# Reworking a minibinder for a putative glutathione S-transferase-related protein

How does a small helical protein grip a surface that is both greasy and acidic? This site on a putative glutathione S-transferase-related transmembrane protein mixes aromatic rings, prolines and methionines with aspartates and glutamates. A binder has to cover the former without stranding the latter away from water or a polar partner.

The target, possibly one domain of the full protein: MIGRALFSSPGVGTADRGSSSKETSETGEREMTESLFPDAKAPDSDTRELKLVRLMDAPREKIFRAWTTPELLKPWFCPAPWRVSHAELDVRPGGSNLIVMNGPDGEEFPNRGVYLEVVPNEKLVFTDAYTEAWVPSGKPFFTGIILLEDEGGKTRYTAIARHWSEEDRKAHEEMGFHEGWGKVAEQLEDFVRQMPD

The starting 81-residue binder: SEDEKLREKIREGLKKIREGDKPIVRAAELIKVLKKAKDPKSAKKIFNEEFNIFLKKYGKEVNSSLLFQLHFQAHLLFEKR

The predicted pose of the binder on its target:
């Protein structure tokens, strides 16, 4: 488990040295001069995300199981008539996944990635930036985030694709993120409404 | 011909892509131009040609989900919906 012990001690001593020496101006927004570590600022994720939200007529548990069980993922994961021919899902933080998607004329699109976060029935985070054993893939497309929230006996299903740049986000949207992920969400709802248990 | 006009529009669109721009930008431009095609049969034929060119040039560099998305989105444009 890698955790907070890795970053136990960043100093802020130089910040005390005189951020206000920058004139102590009333307009005082010296964002560059007030930040000790400008290169360590978190990236702005809003410009890099595409998001789909649906209210699904199914419990979170069925939706989560459909996402995390290979034989229950395959029937809905690709917009018809595309299909999944093979799925391997090691659903744990650092566990790898492989989903092989096929087009109607025999095209083959194998996808490898890893899970970053798994909260049963609530959250699934996965990325194509790495493969097993944290080997960099060299060709990332996006990090996916699935959120499942109970809402009046149904599930608020949120699917987010977080990209490495605004340019990637814009390109993915132009290539039909909303159409494709929307179709898949419809297929998922239809499938889980018919799942036993 | 409509095929020649569409090929010229693709060439014009791709000329705007800077040398060294990411393959995903090129894929998105192809979809953008195909959205404007007047004849779906011509667009499908030309997309198949362009997709094969894209695969030969970028297929080892790009994520398979991107290739899937490009293929799926183009196919959706050729259907009447």
């Amino acid at each position: 488990m890698i955790g907070r012990a890795l970053f136990s001690s960043p100093g802020v001593g130089t910040a005390d040295r005189g951020s206000s020496s920058k004139e102590t101006s009333e307009t005082g927004e010296r964002e560059m001069t007030e930040s000790l570590f400008p290169d360590a600022k978190a990236p702005d994720s809003d410009t890099r995300e595409l998001k789909l939200v649906r209210l699904m007529d199914a419990p979170r548990e069925k939706i989560f199981r459909a996402w995390t069980t290979p034989e229950l993922l395959k029937p809905w994961f690709c917009p018809a008539p595309w299909r999944v021919s093979h799925a391997e899902l090691d659903v744990r933080p650092g566990g790898s996944n492989l989903i092989v998607m096929n087009g109607p004329d025999g095209e083959e699109f194998p996808n490898r990635g890893v899970y970053l976060e798994v909260v049963p029935n609530e959250k699934l985070v996965f990325t194509d930036a790495y493969t097993e054993a944290w080997v960099p893939s060299g060709k990332p497309f996006f990090t996916g985030i699935i959120l499942l929230e109970d809402e009046g006996g149904k599930t608020r299903y949120t699917a987010i694709a977080r990209h490495w740049s605004e340019e990637d986000r814009k390109a993915h949207e132009e290539m039909g993120f909303h159409e494709g992920w929307g179709k898949v969400a419809e297929q998922l709802e239809d499938f889980v409404r018919q799942m036993p248990d | 011909s409509e095929d020649e006009k569409l090929r010229e529009k693709i060439r014009e669109g791709l000329k705007k892509i800077r040398e060294g721009d990411k393959p995903i930008v090129r894929a998105a431009e192809l979809i953008k131009v195909l959205k404007k095609a007047k004849d779906p049969k011509s667009a499908k034929k030309i997309f198949n040609e362009e997709f094969n060119i894209f695969l030969k040039k970028y297929g080892k560099e790009v994520n398979s989900s991107l290739l899937f998305q490009l293929h799926f989105q183009a196919h959706l444009l050729f259907e009447k919906r």

The structures here were modeled, so every effect on binding is a prediction, not a measurement. Each trial made one or two swaps in the working design, the best binder so far, and was compared with it.

## Trial 1: F51W/S65R

Binder F51, in helix 3, only grazed target F109, while S65, in helix 4, hydrogen-bonded to target N111 and touched F141. Predicted affinity increased, and this became the working design.

W51 settled against F109. R65 kept a backbone hydrogen bond to N111 and reached both F141 and F142. Either larger side chain could have helped by covering more aromatic surface.

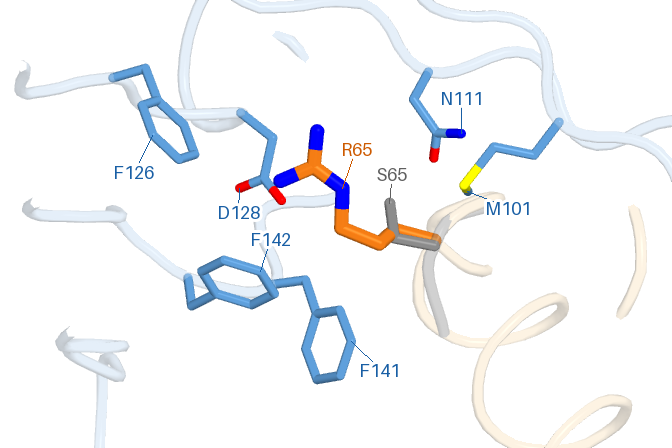
S65R near target N111, F141 and F142, with the old side chain gray, the new one orange and target residues blue. Only one of the repeated predictions is pictured each time, with dashes for its possible hydrogen bonds; the text follows the consensus of the predictions, so the two can differ.

## Trial 2: I24T/W51F

In binder helix 2, I24 lay against target F141, D168, A171 and M175; W51 rested on F109. The variant ranked lower and was dropped.

T24 hydrogen-bonded to D168 but lost A171 and M175, and F51 had no steady contact. The new bond may have been poor payment for the lost nonpolar contact.

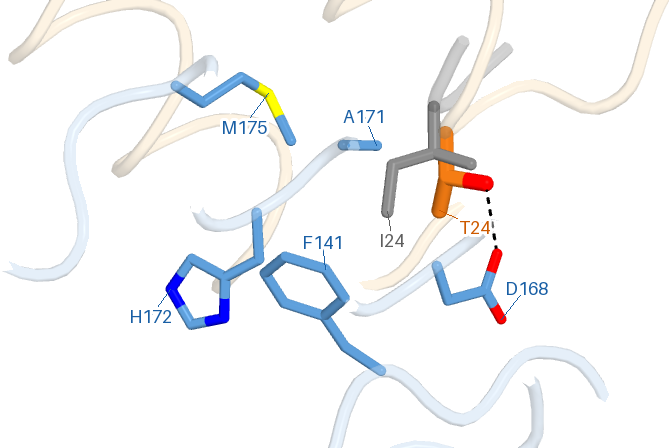
I24T with target F141, D168, A171 and M175.

## Trial 3: K22H/A27W

Binder loop residue K22 formed salt bridges with target E167 and D168, and A27, in helix 2, touched M175. Predicted binding was sharply reduced, so neither swap stayed.

H22, probably neutral, hardly reached the acids. W27 met F141, H172 and M175, but the binder shifted. Lost charge pairing, crowding or both may explain the drop.

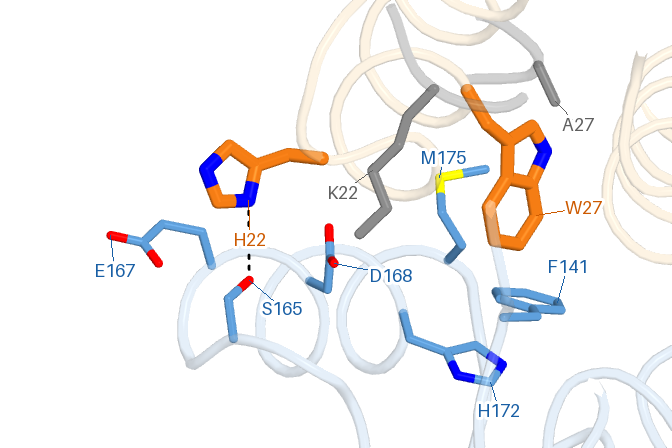
K22H/A27W near target E167, D168 and M175, with the old binder laid onto the new pose.

## Trial 4: Q69I/H75V

In helix 4, Q69 touched target H172 and M175 and hydrogen-bonded to the backbone of M175 and G176. Binder H75 leaned on target W82. Predicted binding was essentially unchanged, and the working design stood.

I69 gave up the hydrogen bonds but added F141, while V75 still met W82. Nonpolar contact may have offset the polar losses.

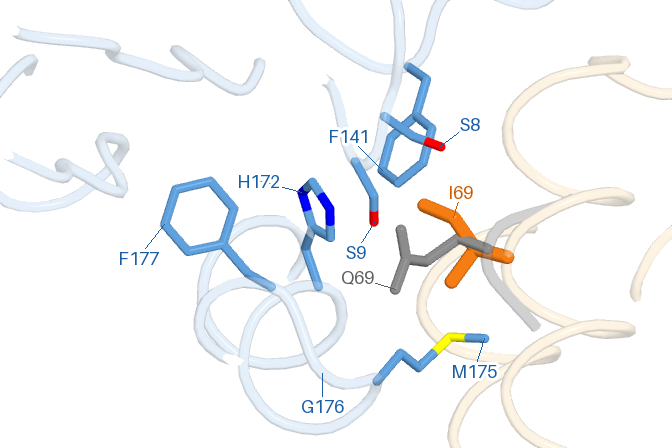
Q69I with target F141, H172, M175 and G176.

## Trial 5: A28V/N63L

A28, in helix 2, contacted target A171 and E174. Binder loop residue N63 touched target F141 and hydrogen-bonded to D128 and the K139 backbone. The pair scored far below the working design and was discarded.

V28 kept only A171, and L63 only brushed against K139. Leucine cannot replace the amide's hydrogen bonds, a plausible cost, though valine may have contributed.

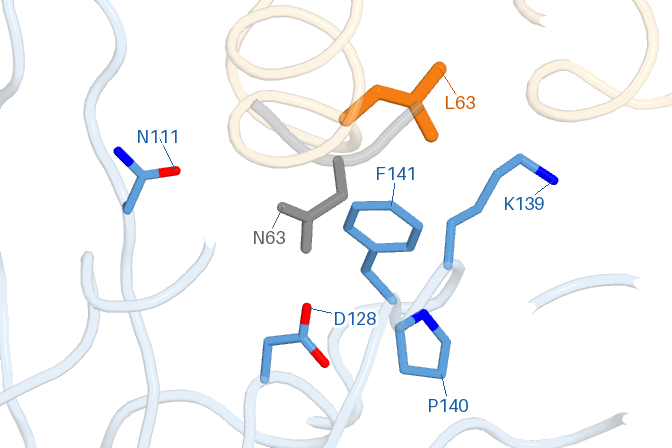
N63L with target D128, K139 and F141.

## Trial 6: I31V/R65Q

I31, in helix 2, touched target M175, while R65 met N111, F141 and F142. Predicted affinity held about level, and the swaps were not kept.

V31 still reached M175, and Q65 lay against target F77 and F141. A positive charge at binder position 65 appeared dispensable.

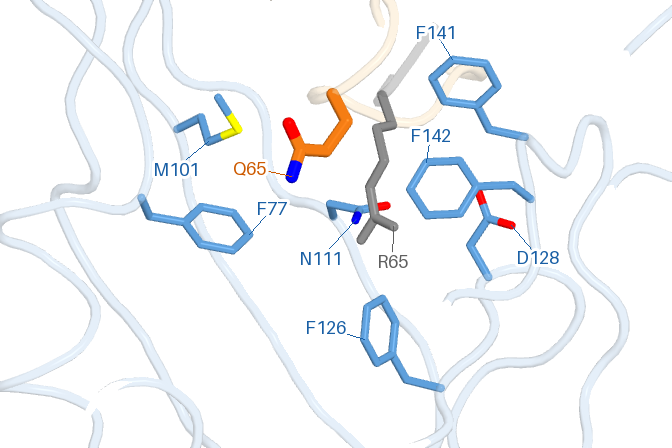
R65Q with target F77, N111, F141 and F142.

## Trial 7: R65W/Q73R

R65 again started beside target N111, F141 and F142; Q73, farther along helix 4, touched M175 and G176. The variant ranked about level with the working design, which stayed.

W65 found target F77, M101, W181 and V184, and R73 added a salt bridge to E179. Losses elsewhere, including binder N63's bond to K139, may have canceled these gains.

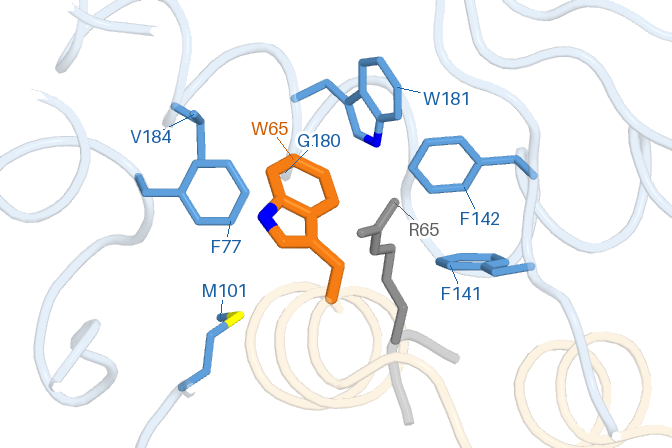
R65W with target F77, M101, W181 and V184.

## Trial 8: Q73M

This lone swap replaced the glutamine beside target M175 and G176. Predicted binding barely moved, and it was set aside.

M73 kept both neighbors and added E179, suggesting that the amide had contributed little.

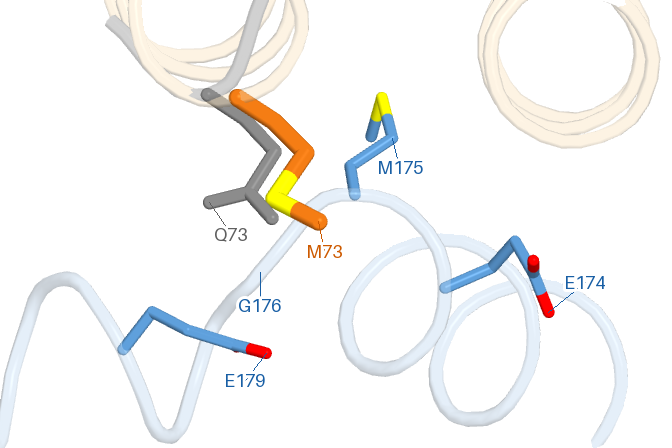
Q73M with target M175, G176 and E179.

## Trial 9: A27L/N63L

Binder A27 sat against target M175, and N63 bonded to D128 and K139. The variant ranked far lower and was abandoned.

The binder could not be placed reliably, so there were no new contacts to interpret. Both swaps echoed earlier setbacks, but neither was tested alone.

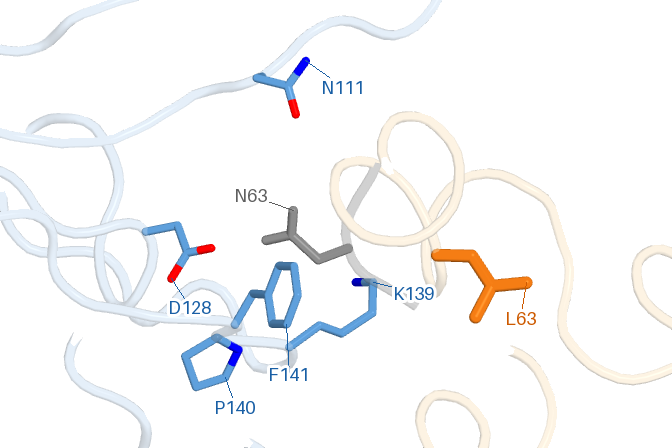
N63L near target D128, K139 and F141.

## Trial 10: A27Y/L66V

A27 touched target M175, and L66, in helix 4, touched F141. Together the swaps were predicted to diminish binding greatly, and both were rejected.

Y27 and V66 kept those partners, but binder K22 and K35 lost salt bridges to target D168 and E174. Every enlargement at position 27 had fared badly, hinting at limited room, though each had a companion swap.

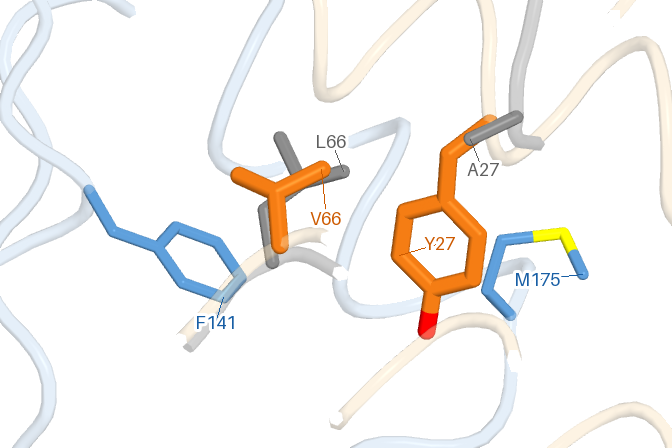
A27Y/L66V with target F141 and M175.

## Trial 11: L67F

L67, in helix 4, rested against target F109. Predicted binding was improved, and F67 joined W51 and R65 in the working design.

F67 also met F109, and the binder shifted, bringing its G20 and P23 to target K139 while losing some contacts, including I31 with M175. Ring-to-ring packing may have helped, as may the new placement.

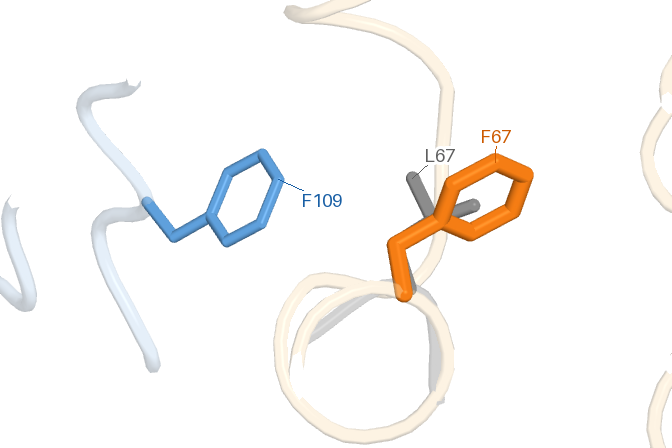
L67F beside target F109.

## Trial 12: W51F/Q73M

Binder W51 now touched target E107 and F109 and hydrogen-bonded to E107; Q73 touched M175. The pair scored above the working design and replaced it.

F51 kept F109 and M73 kept M175, while binder S64, R65 and F68 gained target P110, M101 and C78, respectively. Neither swap had appeared in an improvement before, so the arrangement around F67 may have mattered. The contacts did not settle why.

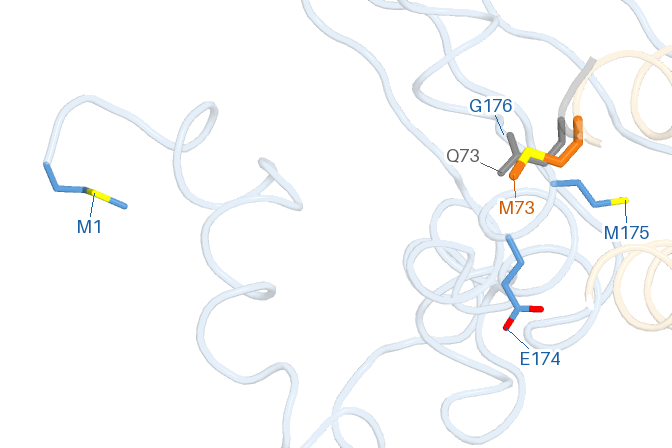
Q73M with target E174, M175 and G176.

## Trial 13: F51I/F72L

F51 lay against target F109, and F72, in helix 4, spanned P79, W82, E179 and G180. Predicted affinity decreased, so both phenylalanines stayed.

I51 had no stable partner, and L72 retained only W82. The smaller side chains probably left surface uncovered.

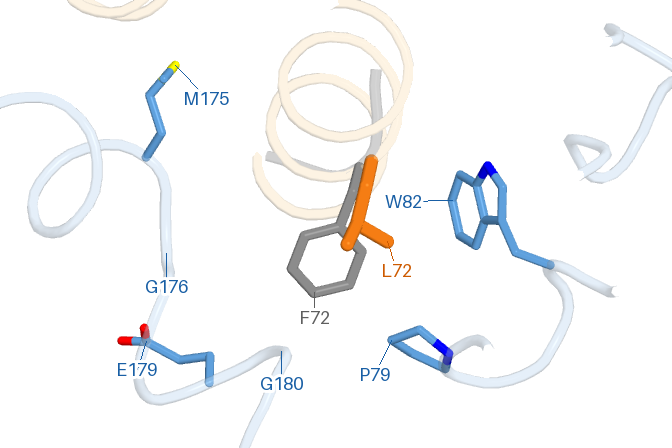
F72L with target P79, W82, E179 and G180.

## Trial 14: F67S/M73Y

Binder F67 contacted target F109, and M73 contacted M175. This combination ranked far lower and went no further.

Y73 hydrogen-bonded to target H172 and W181. S67 stayed near F109, but binder L55 and S64 lost that ring. Weaker coverage of F109 may have outweighed the new bonds, or tyrosine may itself have fitted poorly.

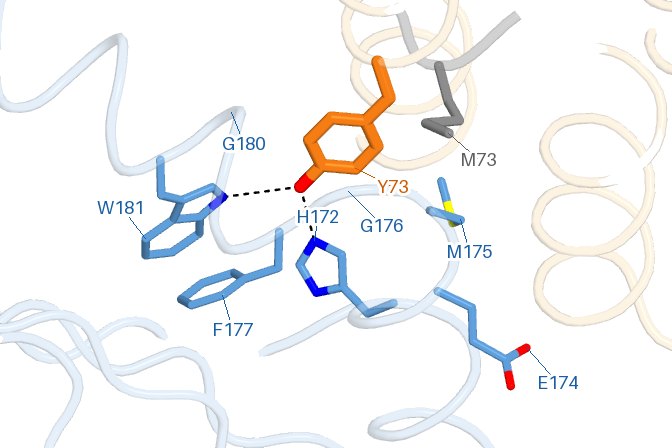
M73Y with target H172, M175 and W181.

## Trial 15: L66V/H75I

Binder L66 bridged target F141 and M175, while H75 touched W82. The variant scored below the working design and was not retained.

I75 added target P104, but V66 lost M175, and binder N63 lost its hydrogen bonds. Valine, shorter and less suited to helices, may have been the weak point.

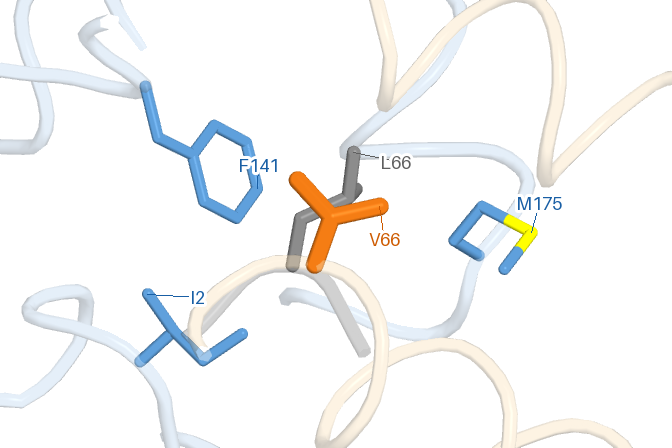
L66V with target F141 and M175.

## Trial 16: F68D/L76R

In helix 4, F68 nestled among target C78, P79, W82, M101 and F109, and L76 touched E179. Predicted binding was reduced, leaving the working design in place.

D68 kept only W82 and M101, and R76 met E179 without a salt bridge. Putting a carboxylate in a nonpolar pocket was the likely cost.

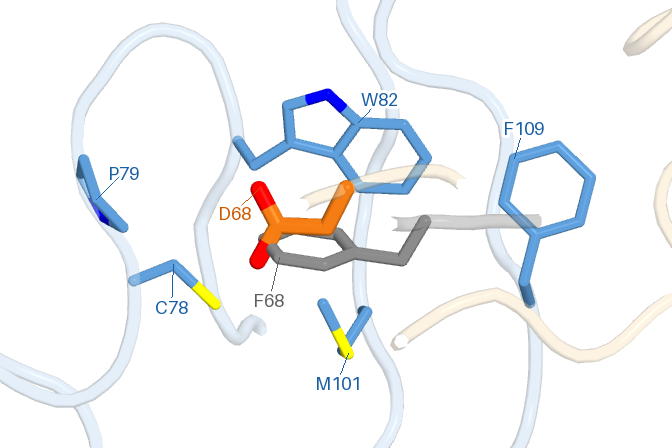
F68D with target C78, P79, W82, M101 and F109.

## The final design

The best binder came from trial 12 and carried S65R/L67F/Q73M, with position 51 back at phenylalanine. It ranked far above the start, with a confidently modeled interface.

Its sequence: SEDEKLREKIREGLKKIREGDKPIVRAAELIKVLKKAKDPKSAKKIFNEEFNIFLKKYGKEVNSRLFFQLHFMAHLLFEKR

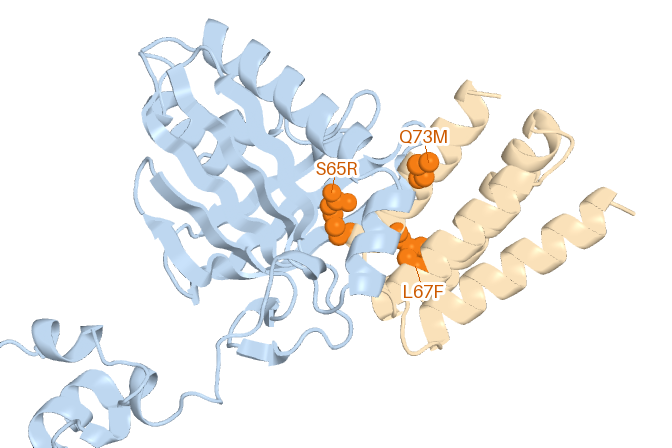
The final complex, with the target pale blue, the binder pale orange and side chains that differ from the start as orange spheres.

## What this target wants

The predictions favored aromatic coverage from binder helix 4: F67 against target F109, supported by F51 from helix 3, and F68 and F72 around target P79 and W82. Only F67's benefit was isolated by a single swap. Binder L66 and I24 supplied nonpolar contact near target F141.

Among polar residues, the predictions favored keeping binder N63 for hydrogen bonds to target D128 and K139, and K22 positive beside E167. Binder positions 65 and 73 were more permissive: arginine, glutamine or tryptophan appeared acceptable at 65, and methionine, glutamine or arginine at 73.

The paired trials argued against bulk at binder position 27, leucine at 63, valine at 66, and smaller or charged replacements for the helix 4 phenylalanines. Extra hydrogen bonds did not rescue predicted binding when nonpolar contact was lost alongside them.